User: The target is the HTH-type FeoC domain-containing transcriptional regulator from Turicimonas.

Target sequence: MTLSELKILVQERGQISLKELSLHFGSDESAIEAMMDRWIQKGLVKKVEPTKAQCSGCAFCGDDARFHYEWIGPRVVKFVNK

Starting antibody Fv, with heavy (HC) and light (LC) chains each numbered sequentially: VH: EVQLQESGPSLVKPSQTLSLTCSVTGDSSRKNSISWIRKFPGNKLEYMGYINYNGFTYYHPSLKSRISITRDTSKNQYYLQLNSVTTEDTATYYCASNGLDVWGAGTTVTVSS VL: DIVLTQSPATLSVTPGDSVSLSCRASQSVRLLLHWYQQKSHESPRLLIKYADELVSGIPSRFSGSGSGTDFTLSINSVETEDFGMYFCQQHFSLTFTFGGGTKLEIK

A model of the two together, with the target as the first chain:
Amino acid sequence: MTLSELKILVQERGQISLKELSLHFGSDESAIEAMMDRWIQKGLVKKVEPTKAQCSGCAFCGDDARFHYEWIGPRVVKFVNK
Amino acid sequence: EVQLQESGPSLVKPSQTLSLTCSVTGDSSRKNSISWIRKFPGNKLEYMGYINYNGFTYYHPSLKSRISITRDTSKNQYYLQLNSVTTEDTATYYCASNGLDVWGAGTTVTVSS
Amino acid sequence: DIVLTQSPATLSVTPGDSVSLSCRASQSVRLLLHWYQQKSHESPRLLIKYADELVSGIPSRFSGSGSGTDFTLSINSVETEDFGMYFCQQHFSLTFTFGGGTKLEIK
């Protein structure tokens, strides 16, 4: 797992939990947190602490009070070709 | 404790646009992320796409020329639009939370002339 | 797309039997594989997330196992309410996919 792979996955998903990143890459949550600090410092990713109410509508959030990462950098807008 | 419910027409003619609404209720003080899934006759499930709470969308490549997923956050409603439908779009349509852990009841749409 | 192949397509059993349902992925999905039950006239219900994590409120007779490409849903001592369709689903790739389903029916 590289810093670029981590960034690309967060960008593609728009949002993704720390748990799911760990399972996706087979990497410890602490290692992912440390690497994600680079993208937070660059202003491309935001760490969001879920509330219980927000987690009920958040993908891959459990009731385990896990935070997730949100992409806040430039977006790729997907258009329907017509 | 989010509750989801689909609504829209049960019959659509070929070549028309299918439009469905997902209404989100319950603990709705939050930004929601919503997926659309359909189940064909014969029990095949197809993931259609999603919209995240920050407005990011993803569409299944096979549908990306015909599909649009949008929202009105003030009404807590999410919309599916599928253009140029054929009889092969006959299915039960579901909205679900983006993790697919909470599903609406589903709405059956028949495409027939 | 990651293809999920479920087998058998139909499994006929008597209540009290123990059964295993197979899901095979065309490429590794690590642990990002989930199991759903859908009974007639109901929406799908999440049973197992992340290969082996039982969802709160699901009976303990359900369990999941596997990683990578080969996954199993097990039901220990099937009850009459367990009959219906079972689907696996992956979200390793952005294009989420479902298996074709296994119908669990009374013998």

Reply: All structures and changes in binding here are predictions, not measurements.

User: Assume HC D101K were introduced. Is binding to the target predicted to drop?

Reply: No, it's predicted to rise, and this variant becomes the reference. Neither side chain holds a steady target contact, so the benefit may be indirect. The antibody shifts, bringing HC S33 against target C58 and HC Y50 against target A59 and F60.

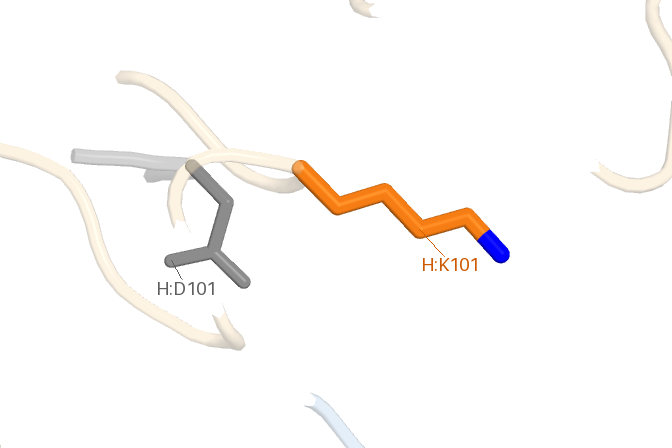
HC D101K, with the old side chain gray and the new one orange; target residues, blue in close-ups, are too distant to appear. These views use one predicted model apiece and draw its polar contacts as dashes; the description keeps to bonds found in a majority of the models.

User: Is complex formation favoured or disfavoured by LC R30K/L31R?

Reply: Neither; the prediction is about the same, so the reference stays. Lysine keeps the hydrogen bond to the target's H24 backbone but gives up packing on H24 and F25, while LC R31 only grazes target L23. That packing appears dispensable.

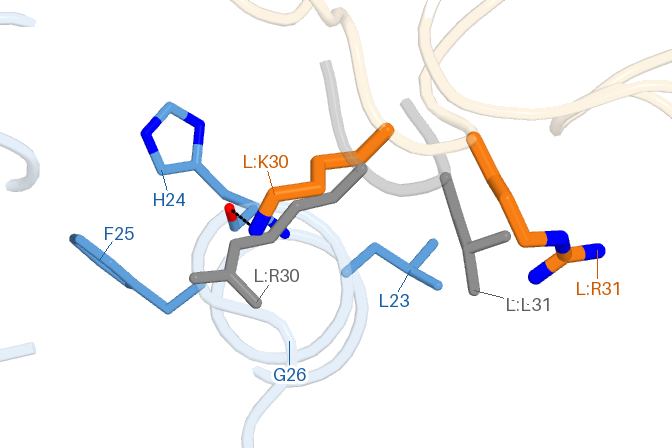
LC R30K/L31R beside target L23, H24, F25 and G26.

User: Tell me whether the HC R30H variant gains or loses affinity.

Reply: Neither; predicted affinity is about level. In the reference, HC R30 has no lasting target contact, and histidine makes none either, although the binding pose moves.

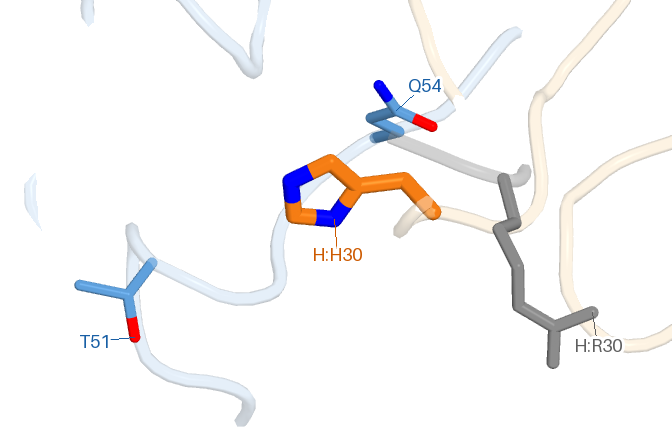
HC R30H near target T51 and Q54.

User: Is HC L100M with LC Y50L worth synthesizing for tighter binding?

Reply: No, it's predicted to bind far worse. Methionine largely loses HC L100's packing on target F60, and as the pose shifts, HC Y50 leaves F60 too. LC L50 still meets target K19 and L23, but without an aromatic face. Either replacement could be responsible.

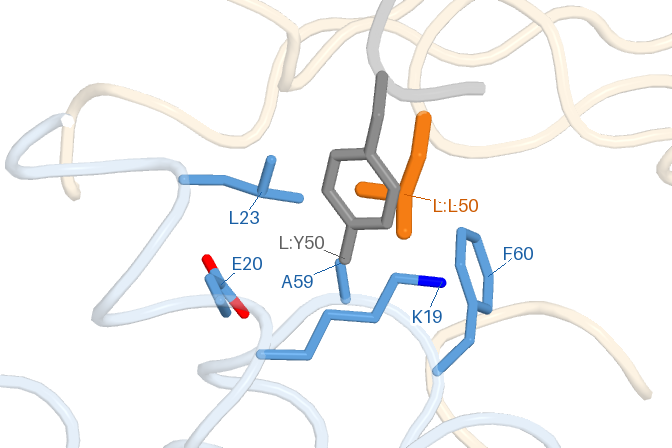
LC Y50L with target K19, E20, L23, A59 and F60.

User: True or false: with LC Y50D, the antibody no longer binds as well as the reference.

Reply: True, it's predicted to bind less well. Aspartate still touches target L23, but loses the packing on K19 and puts a negative charge near E20. Repulsion and the missing ring probably both count.

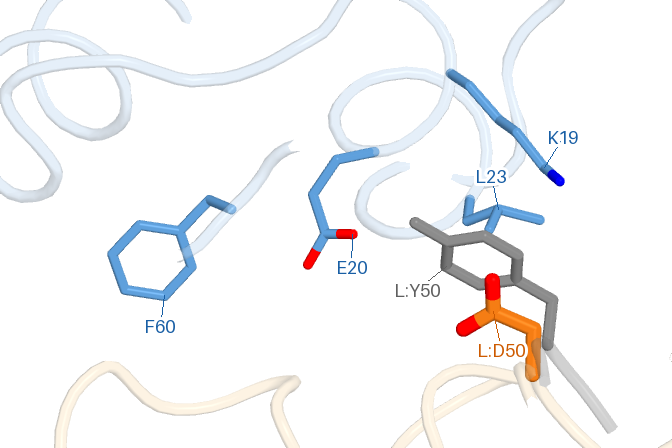
LC Y50D with target K19, E20, L23 and F60.

User: Assume HC R30S/Y53F and LC L94I were introduced. Is binding predicted to drop?

Reply: No, it's predicted to stay roughly level. Without its hydroxyl, HC F53 loses the hydrogen bonds to target Q15, H68 and E70, but packs against Q15, Q54 and E70 in a shifted pose. LC I94 keeps leucine's contacts with target E12 and R13, and HC position 30 remains unengaged.

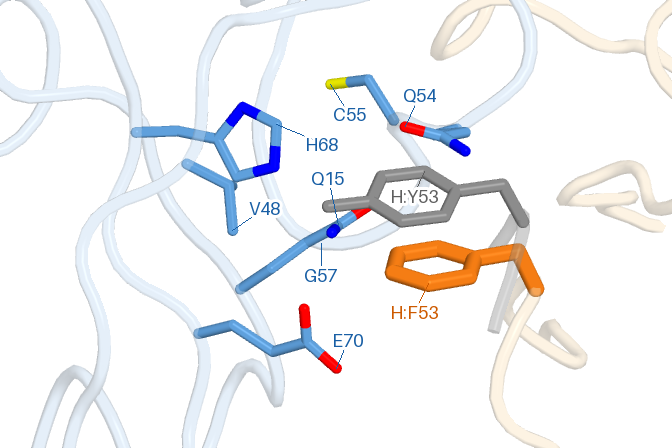
HC Y53F among target Q15, Q54, H68, E70 and their neighbours.

User: Is complex formation favoured or disfavoured by HC N52L/N98Y with LC R30K?

Reply: Favoured in the prediction, and this is the new reference. HC L52 trades hydrogen bonds to target Q15 and the A59 backbone for packing on G14 and Q15; exposed glycine may suit a nonpolar neighbour. HC Y98, like the asparagine before it, only skims the target, and LC K30 keeps the bond to the target's H24 backbone. The pose also moves, and no single replacement can be credited.

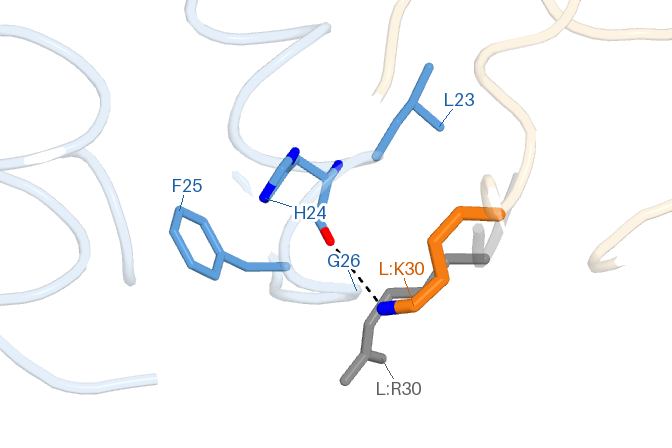
LC R30K beside target L23, H24, F25 and G26.

User: Tell me whether the LC L31R/F96Y variant gains or loses affinity.

Reply: Neither; computed affinity hardly moves. LC R31 loosens the contact with target L23, and LC Y96 loosens that with target R13, apparently at little cost.

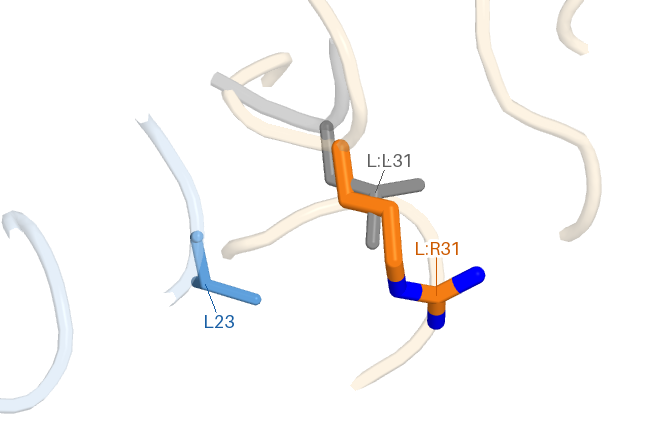
LC L31R next to target L23.

User: Is HC K31R/F56H/Y98R worth synthesizing?

Reply: No, it's expected to bind worse. HC H56 gives up phenylalanine's packing on target R13 and hydrogen-bonds to target R75. HC R98 bonds to the target's Q15 backbone, while HC R31 merely brushes target S56. The new polar contacts may not repay the lost packing, though the replacements can't be separated.

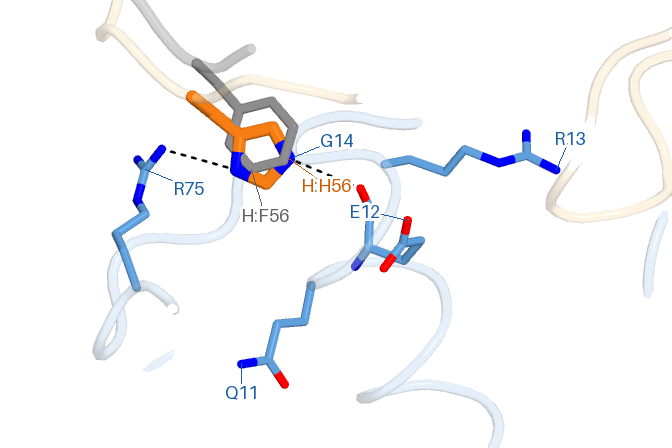
HC F56H with target Q11, E12, R13, G14 and R75.

User: True or false: with LC L32M, the antibody no longer binds as well as the reference.

Reply: True, predicted binding is weaker. Both side chains lie against target E20, L23 and H24, so these contacts don't explain it. Branched leucine may fit this helix surface better than flexible methionine.

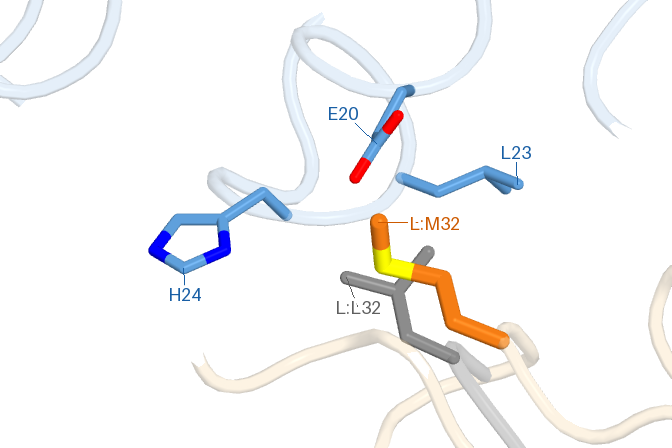
LC L32M against target E20, L23 and H24.

User: Assume HC F56R/T57I/K101G were introduced. Is binding predicted to drop?

Reply: Yes, it's predicted to drop sharply. HC R56 bonds to the backbone of target Q11 and E12, but stops packing on R13 and brings positive charge near R75. Glycine mostly loses the contact HC K101 now makes with target A59, and HC position 57 stays uninvolved. Repulsion and lost packing are both plausible causes.

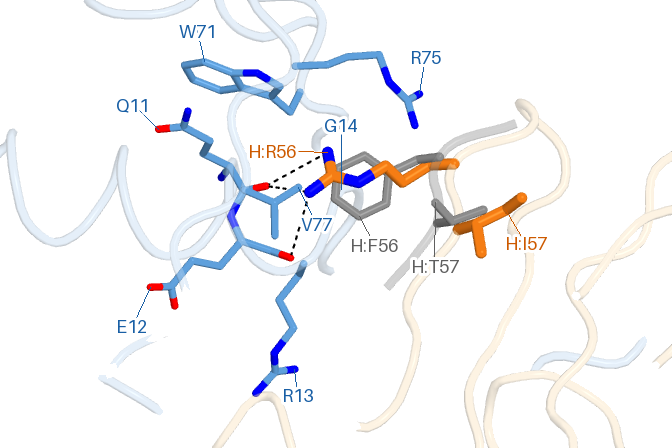
HC F56R/T57I near target Q11, E12, R13, G14 and R75.

User: Is complex formation favoured or disfavoured by LC F96Y alone?

Reply: Neither; it's predicted to be essentially unaffected. Tyrosine makes only glancing contact with target R13, where phenylalanine packs, but the added hydroxyl seems tolerated.

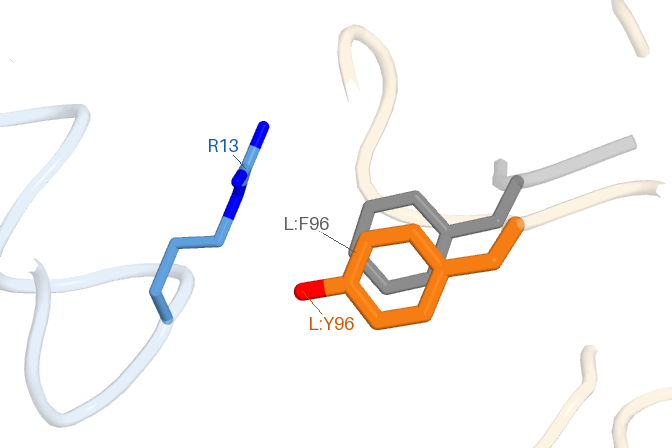
LC F96Y next to target R13.

User: Tell me whether HC Y59H with LC Y50W gains or loses affinity.

Reply: It gains predicted affinity and becomes the reference. Tryptophan keeps tyrosine's packing on target K19 and L23, exchanges F60 for E20, and hydrogen-bonds to D64. HC position 59 has no stable contact either way, so the larger ring and its NH are the likelier cause, though LC Y50W isn't tested alone.

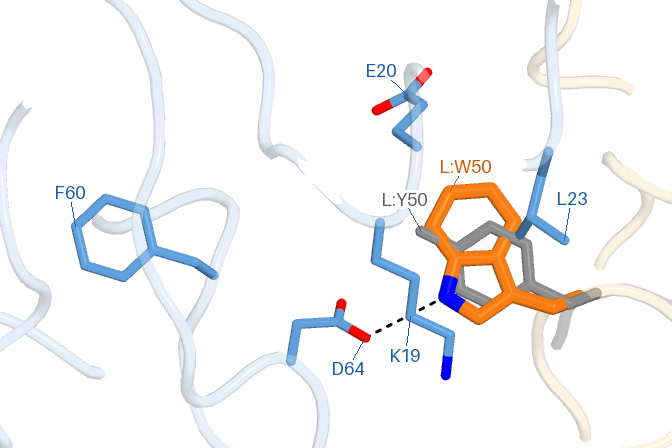
LC Y50W with target K19, E20, L23, F60 and D64.

User: Is HC S33G/L52E worth synthesizing?

Reply: No, its predicted binding is much weaker. Glutamate keeps leucine's contact with target Q15 but leaves G14, and HC Y53 stops packing on target E70. HC position 33 only grazes target G57 in either form. Charge may sit poorly where leucine packs, or glycine may loosen the loop.

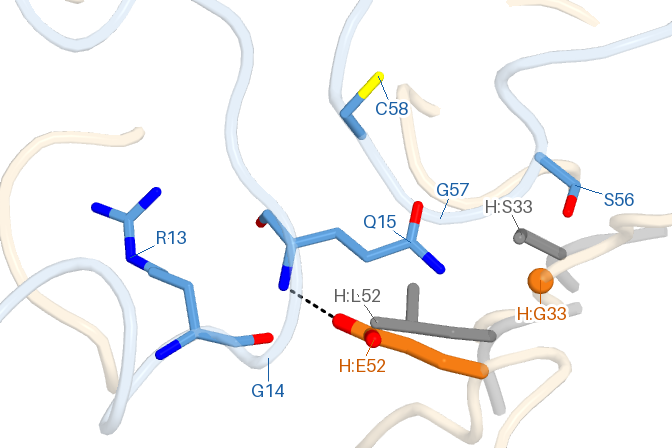
HC S33G/L52E near target R13, G14, Q15, S56, G57 and C58.

User: True or false: with HC Y50P and LC F96I, the antibody no longer binds as well as the reference.

Reply: True, it's modelled as binding less well. Proline loses tyrosine's hydrogen bond to the target's R13 backbone, and isoleucine loses phenylalanine's packing on that same arginine. The pose shifts, and LC H91 loses its bond to target E20.

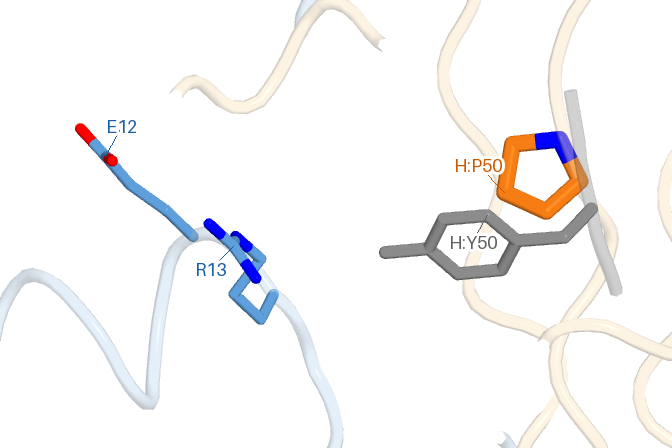
HC Y50P near target E12 and R13.

User: Assume HC Y50F and LC L32F were introduced. Is binding predicted to drop?

Reply: Yes, it's predicted to drop a long way. HC F50 lacks the hydroxyl that bonds to the target's R13 backbone. LC F32 still meets target E20, L23 and H24, but its bulk may disturb its neighbours: LC L31 leaves target L23, and LC F92 loses its backbone bond to target H24.

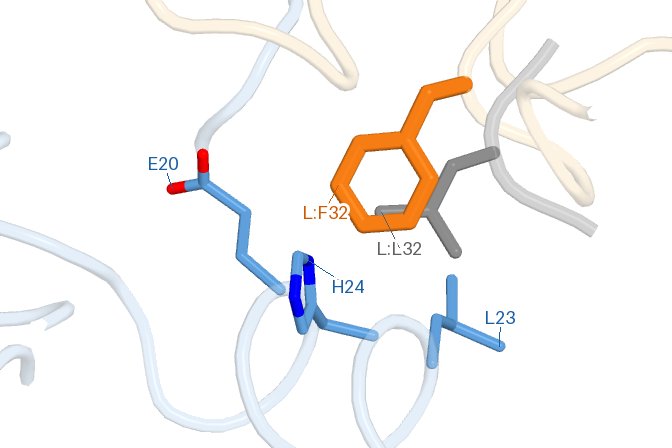
LC L32F against target E20, L23 and H24.

User: Is complex formation favoured or disfavoured by LC L54T/F96I?

Reply: Disfavoured, by prediction. LC position 54 makes no steady target contact before or after, while isoleucine again loses touch with target R13. Since tyrosine is tolerated at LC position 96 with little contact, the aromatic ring itself may matter, though F96I is never isolated.

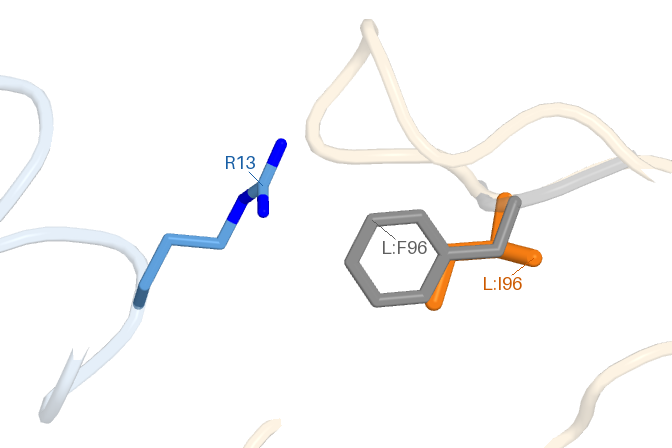
LC F96I near target R13.

User: Tell me whether the HC Y50M variant gains or loses affinity.

Reply: It loses predicted affinity. Methionine hardly reaches target R13 and can't replace tyrosine's hydrogen bond to its backbone. Every weaker variant with a replacement here loses that bond, which suggests it matters.

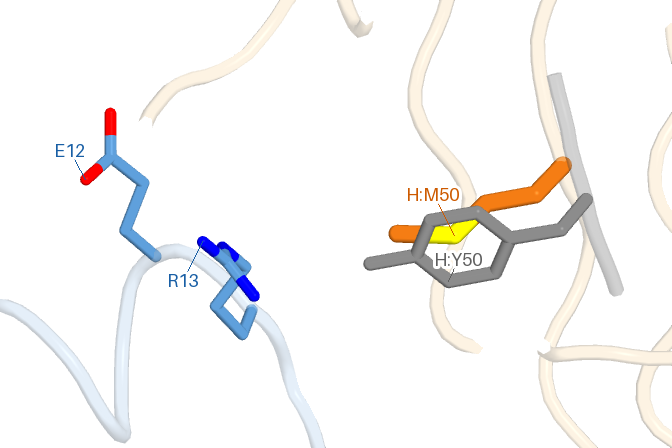
HC Y50M near target E12 and R13.

User: Which design is best overall?

Reply: The one carrying HC N52L/Y59H/N98Y/D101K and LC R30K/Y50W. It's predicted to bind far better than the start, with a confidently modelled interface.

Its sequence: VH: EVQLQESGPSLVKPSQTLSLTCSVTGDSSRKNSISWIRKFPGNKLEYMGYILYNGFTYHHPSLKSRISITRDTSKNQYYLQLNSVTTEDTATYYCASYGLKVWGAGTTVTVSS VL: DIVLTQSPATLSVTPGDSVSLSCRASQSVKLLLHWYQQKSHESPRLLIKWADELVSGIPSRFSGSGSGTDFTLSINSVETEDFGMYFCQQHFSLTFTFGGGTKLEIK

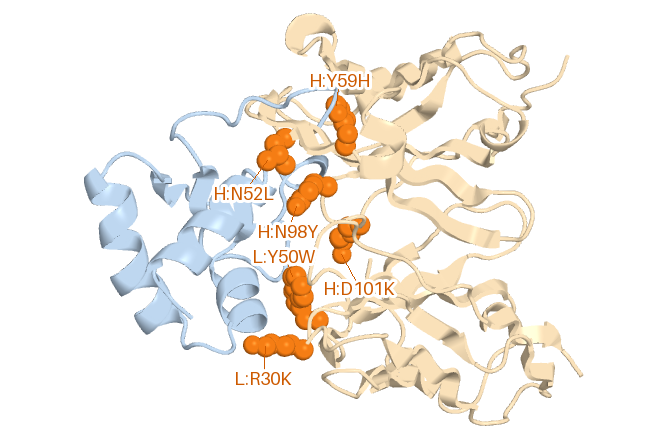
The final complex, with the target pale blue, the antibody pale orange and side chains that differ from the start as orange spheres.

User: What does this target want from a binder?

Reply: The predictions favour covering two neighbouring patches. Around target R13, G14 and Q15, they favour tyrosine at HC 50 for its backbone hydrogen bond and, on evidence from combined replacements, leucine at HC 52, phenylalanine at HC 56 and an aromatic ring at LC 96.

On the target helix bearing K19, E20, L23 and H24, they favour leucine at LC 32 and a large aromatic at LC 50, where tryptophan also reaches target D64. LC E53 pairs with target K19, and LC H91 and F92 bridge the patches, though none of these is varied. Lysine is preferred to aspartate at HC 101, while HC 30 and LC 31 appear tolerant.

They argue against negative charge at LC 50 near target E20 and against replacing HC Y50 or LC L32. Less certainly, they also disfavour glutamate at HC 52, arginine at HC 56 near target R75, and trading packed nonpolar side chains for extra hydrogen bonds.